The target was a DUF952 domain-containing protein from Actinomycetota, and the sequence used may represent a single domain. The binder was an antibody Fv, with its heavy chain (HC) and light chain (LC) each numbered sequentially.

Target sequence: MTSSPAPLLHICDQAEVERFKQSKQSKHSKQGYTAADQDAVGFMHLSTPDLVLIPANNYYLGRSDLVLLVIEQGLLNSELRWELGVPAEDELLFPHLYGPLNADAVTQVISFPCDEDGRFFLPEQLVGFCS

Starting Fv: VH: EVQLVQSGAEVKKPGESLKISCKGSGYTFTKGAIGWVRQMPGKGLEWMGLIFPKDSDTEYSPSFQGQVTISADKSITTAYLQWSSLKASDTAMYYCARVRYTNGFLELSWGQGTLVTVSS VL: DIVMTQTPLSSPVTLGQPASISCRSSQSFVYDAAKSGFSWLQQRPGQPPRLLIYEVSKRASGVPDRFSGSGAGTDFTLKISRVEAEDVGVYYCMQRLLKPPTFGGGTKVEIK

The target site included an acidic stretch (D115, E116, D117) beside R119, an aromatic and hydrophobic patch (Y59, Y60, L61), helical residues around D37, and the loop residues H45 and V86. Initially, CDR-H1 and CDR-H2 faced the charged stretch, CDR-H3 met target L61 and S64, and the LC rested against target H45 and Y59. All structures and binding effects here were computed, and would need experiments to confirm them.

## Variant 1: HC 30, LC 32 and 37

T to V at HC position 30, D to E at LC position 32 and G to L at LC position 37 together increased predicted affinity over the starting design. LC D32 had lacked a steady contact, whereas E32 lay against target D37 and formed a backbone hydrogen bond with it, despite their like charges. HC 30 still only grazed target D117, and LC 37 had no lasting contact. Elsewhere, HC K54 gained a salt bridge to target D115, and LC A33 a backbone hydrogen bond to target R63. No single mutation could be credited, and all three were carried forward in the reference, the best design so far.

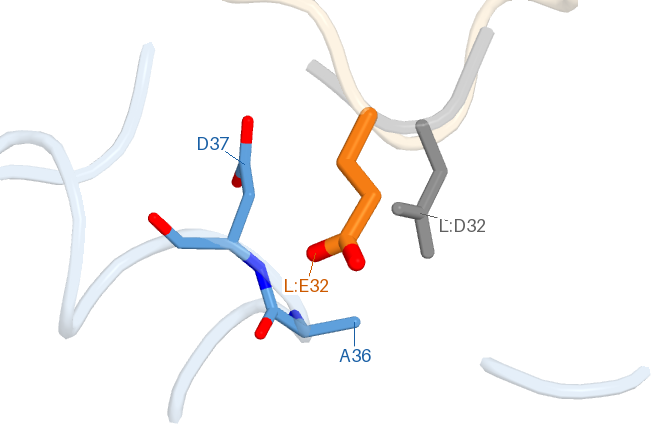
D to E at LC position 32, with the old side chain gray, the new one orange, and target A36 and D37 blue. These views use one predicted model apiece and draw its polar contacts as dashes; the text follows the consensus of the predictions, so the two can differ.

## Variant 2: HC 30 and LC 32

With V to F at HC position 30 and E to D at LC position 32, computed binding went down. The larger HC F30 still only brushed target D117, while the shorter LC D32 lost the packing and hydrogen bond at target D37. Hydrogen bonds from HC N103 to target S64 and LC A33 to target R63 also disappeared.

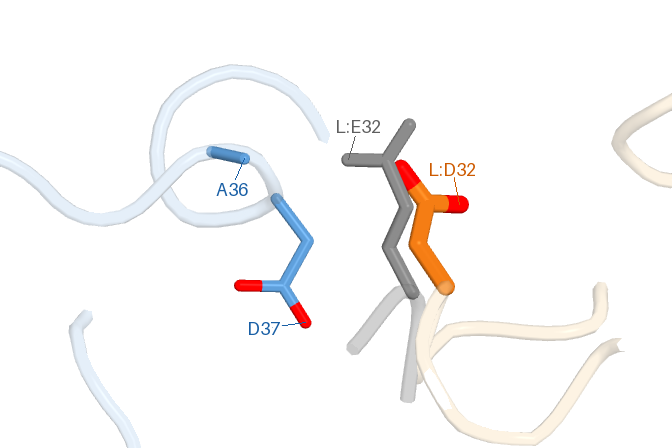
E to D at LC position 32, beside target A36 and D37.

## Variant 3: HC 55

The variant with D to Q at HC position 55 was predicted to bind far more weakly. The aspartate had formed a salt bridge with target R119. Glutamine can hydrogen-bond but carries no charge, so losing that pairing was a likely cause. The complex could not be modelled reliably, leaving the new contacts unknown.

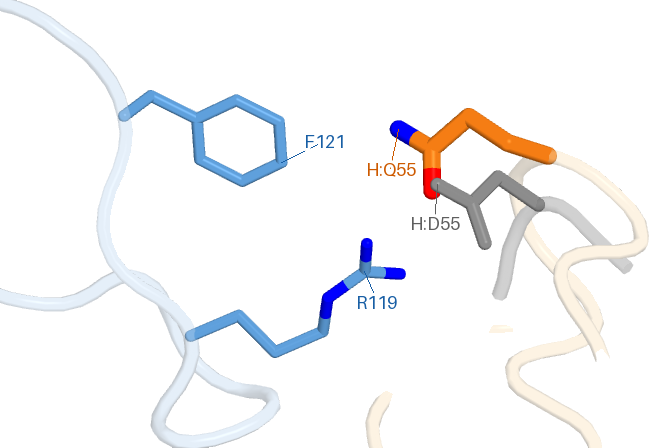
D to Q at HC position 55, with target R119 and F121.

## Variant 4: HC 30 and LC 34

Combining V to R at HC position 30 with A to Q at LC position 34 was computed to be unfavorable. Despite its opposite charge, HC R30 hardly engaged target D117. LC A34 had rested on target Y60, but glutamine found no steady partner, perhaps because the spot suited a small residue. LC Y31 also lost its packing against target Y59 and Y60, and LC A33 its bond to target R63.

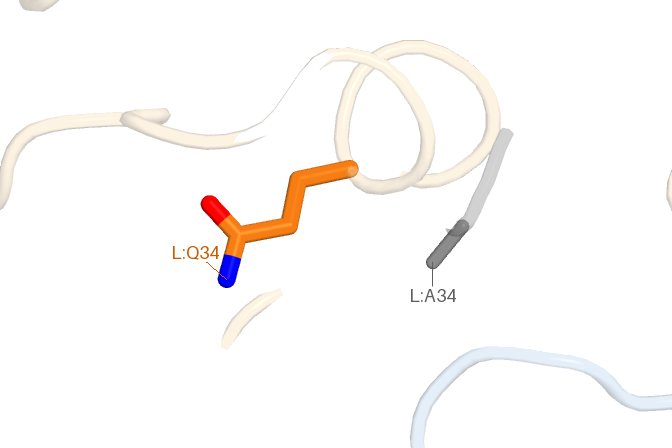
A to Q at LC position 34, with the old binder laid onto the new pose and no target residue close enough to draw.

## Variant 5: HC 52, LC 27 and 30

F to E at HC position 52, Q to L at LC position 27 and V to F at LC position 30 sharply decreased predicted affinity. HC F52 had lain against target D117 and R119, LC V30 had met target V41, and LC Q27 had skimmed target V86. No dependable structure emerged. Placing an acid beside target D117 or crowding target V41 could each have contributed.

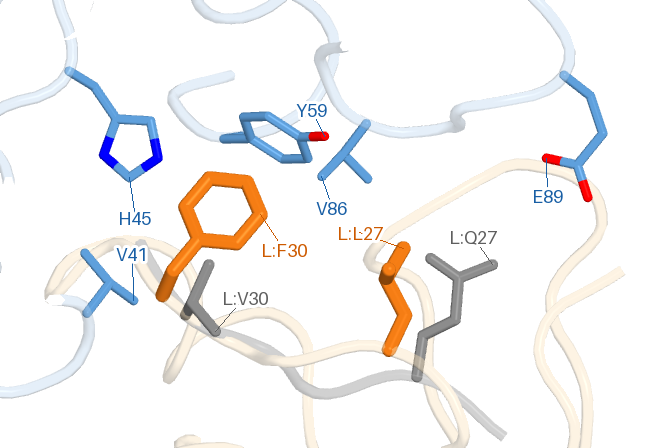
V to F at LC position 30 and Q to L at LC position 27, with target V41, H45, Y59, V86 and E89.

## Variant 6: HC 32, 55 and 101

After G to K at HC position 32, D to Q at HC position 55 and Y to L at HC position 101, computed binding went down steeply. The original residues had respectively grazed target D117, paired with R119 and rested on L61. Their replacements could not be placed with confidence. Because the HC 55 mutation had been so damaging alone, little could be learned about the others.

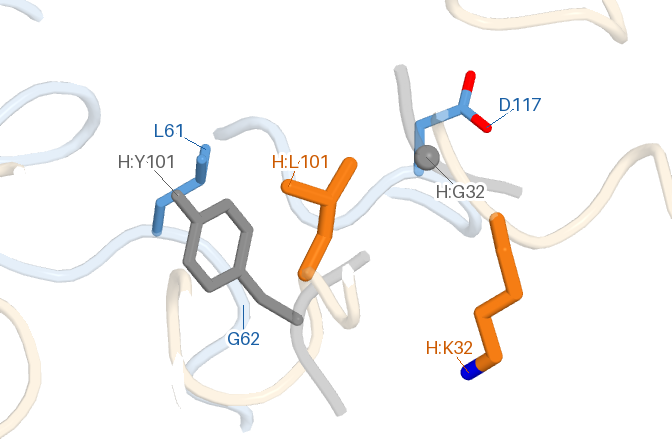
Y to L at HC position 101 and G to K at HC position 32, with target L61, G62 and D117.

## Variant 7: HC 55

D to K at HC position 55 was computed to be strongly unfavorable. It replaced the acidic partner of target R119 with a positive charge. Repulsion was plausible, though no reliable model showed it. Neutral glutamine had also fared badly, so loss of the aspartate's salt bridge was the simpler shared explanation.

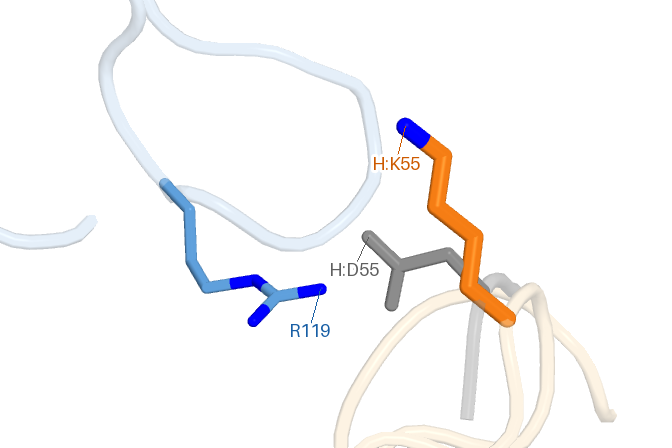
D to K at HC position 55, with target R119.

## Variant 8: LC 32

E to P at LC position 32 left predicted affinity about the same. Proline kept the packing against target D37 and added H45, while the backbone hydrogen bond moved from target D37 to Y60. Glutamate therefore seemed replaceable, although removing its charge brought no clear gain. The reference kept LC E32.

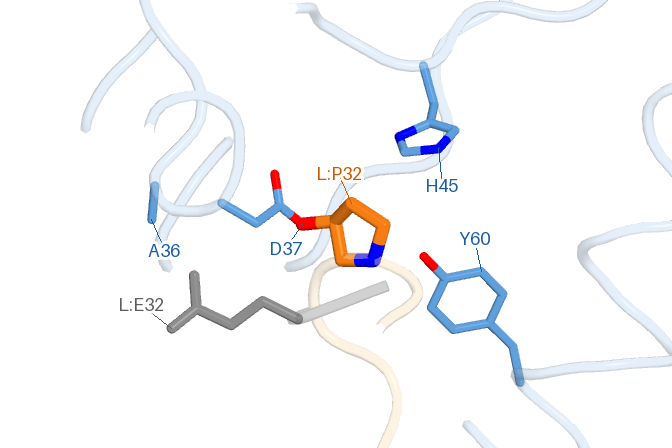
E to P at LC position 32, among target A36, D37, H45 and Y60.

## Variant 9: HC 30 and 101, LC 101

An Fv carrying V to T at HC position 30, Y to D at HC position 101 and P to T at LC position 101 was predicted to bind much more weakly. Of the original residues, only HC Y101 had made substantial contact, with target L61. A small charged side chain would suit that hydrophobic partner poorly, but the binding mode was uncertain, and losing the LC proline might also have altered its loop.

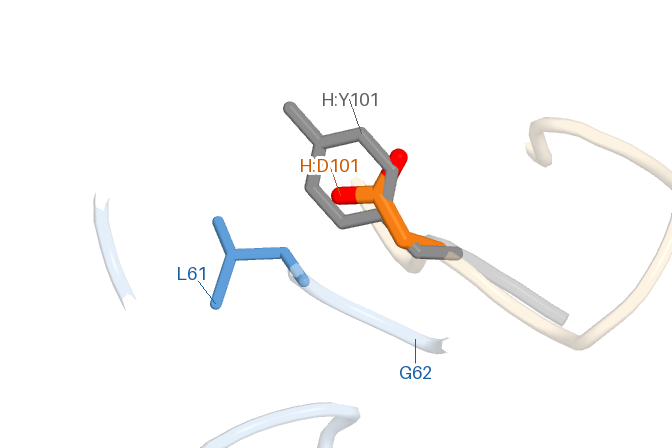
Y to D at HC position 101, with target L61 and G62.

## Variant 10: HC 54 and 55, LC 96

K to T at HC position 54, D to E at HC position 55 and R to E at LC position 96 greatly decreased predicted affinity. HC K54 had formed salt bridges with target D115 and E116, and HC D55 with target R119, while LC R96 had lightly touched target N58 and L61. Keeping an acid at HC 55 was not enough in this combination, and without a trustworthy structure the cause remained open.

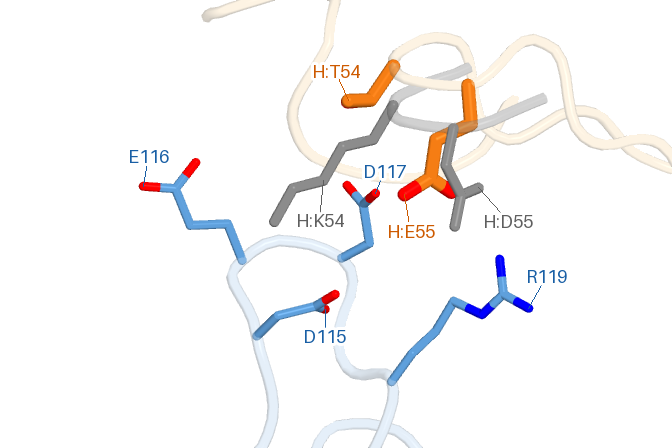
K to T at HC position 54 and D to E at HC position 55, with target D115, E116, D117 and R119.

## Variant 11: HC 54, LC 32 and 35

With K to N at HC position 54, E to H at LC position 32 and K to Y at LC position 35, computed binding went down. Neutral HC N54 gave up the salt bridges to target D115 and E116, a plausible cost, and merely brushed target D117 and R119. LC H32 lay against target A36 and D37 without the backbone hydrogen bond. LC 35 lost its faint contact with target Y59 and R63, and LC A33 its bond to R63.

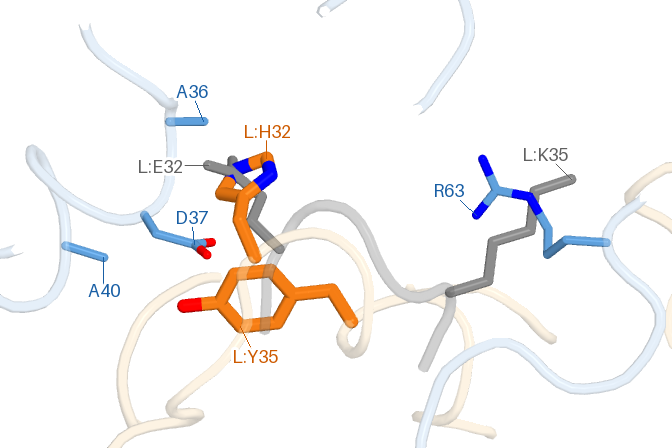
E to H at LC position 32 and K to Y at LC position 35, with target A36, D37, A40 and R63.

## Variant 12: LC 97

The variant with L to F at LC position 97 was predicted to bind more tightly and became the reference. The local contact did not explain this, since leucine had sat against target Y59 and phenylalanine scarcely reached it. However, LC F29 now met target A40, and LC V30 and Y31 met target V86, although LC A33 lost its bond to target R63. The benefit may have come indirectly, through a resettling of CDR-L1.

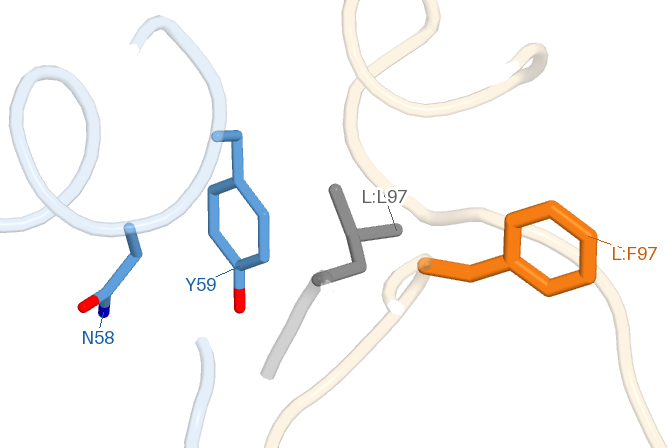
L to F at LC position 97, near target N58 and Y59.

## Variant 13: HC 99 and 101

V to I at HC position 99 together with Y to W at HC position 101 was computed to be favorable, and both entered the reference. HC 99 had no steady target contact before or after. HC W101 rested on target L61, as tyrosine had. Its larger ring may have covered the leucine better, though an internal effect of the isoleucine could not be excluded.

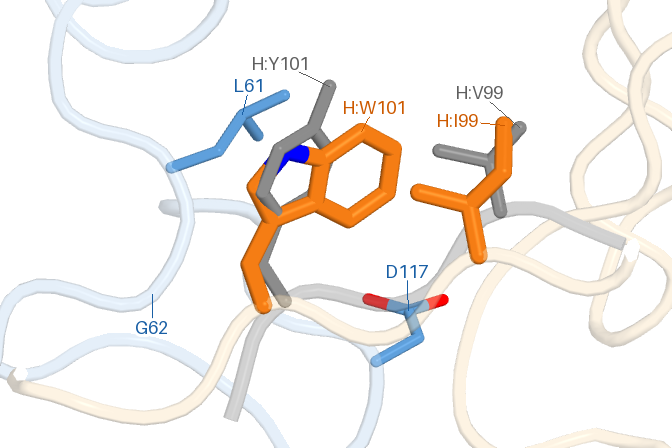
Y to W at HC position 101 and V to I at HC position 99, with target L61, G62 and D117.

## Variant 14: LC 30 and 32

V to L at LC position 30 and E to G at LC position 32 left computed binding essentially unchanged, so the reference stood. LC L30 exchanged target V86 for V41 and a backbone hydrogen bond to target H45. LC G32 kept the backbone bond to target D37 but shed the like charge and the packing against target A36 and D37. Other shifts appeared to balance out: LC Y31 engaged target Y60, LC A33 moved from target Y60 to D13, and LC K99 left target N58.

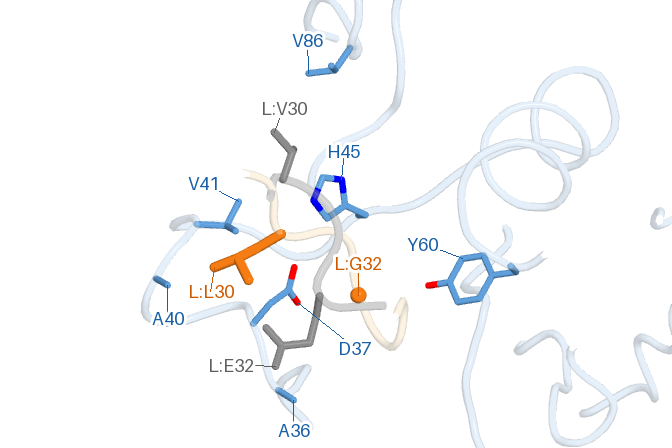
E to G at LC position 32 and V to L at LC position 30, with target residues including D37, V41, H45, Y60 and V86.

## The resulting design

Variant 13 was the best overall, with a confidently modelled interface and predicted affinity far above the start. Its new residues were HC V30, I99 and W101, and LC E32, L37 and F97.

Final Fv: VH: EVQLVQSGAEVKKPGESLKISCKGSGYTFVKGAIGWVRQMPGKGLEWMGLIFPKDSDTEYSPSFQGQVTISADKSITTAYLQWSSLKASDTAMYYCARIRWTNGFLELSWGQGTLVTVSS VL: DIVMTQTPLSSPVTLGQPASISCRSSQSFVYEAAKSLFSWLQQRPGQPPRLLIYEVSKRASGVPDRFSGSGAGTDFTLKISRVEAEDVGVYYCMQRFLKPPTFGGGTKVEIK

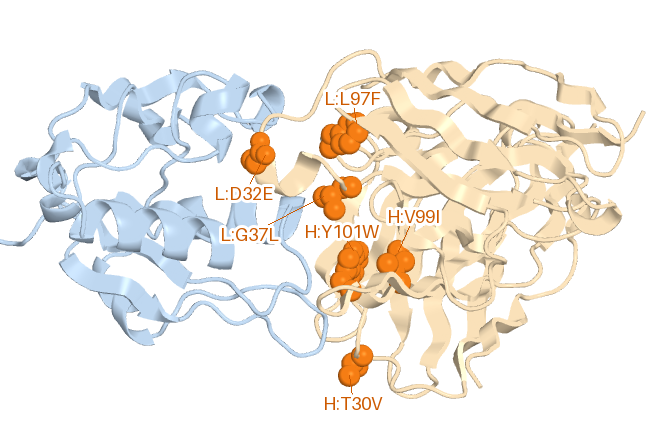
The final complex, with the target pale blue, the binder pale orange and side chains that differ from the start as orange spheres.

The predictions favored a CDR-H2 that complemented the target's charges, with HC D55 and D57 against target R119, HC K54 against target D115 and E116, and aromatic HC F52 over target D117 and R119. Of these, only HC D55 was tested alone. They also favored a large aromatic residue at HC 101 on target L61, with polar HC N103 bonding to target G62 and S64.

On the LC, they favored phenylalanine at position 97 and close hydrophobic packing by F29, V30 and Y31, with the small A33 and A34 against target Y60 and Y59. LC 32 accepted glutamate, proline or, alongside LC L30, glycine, each with a backbone hydrogen bond. The clearest thing to avoid was neutralizing or reversing the charge of HC D55. Combined mutations also argued, less directly, against acids at HC 52 or 101, removal of HC K54, and a larger residue at LC 34.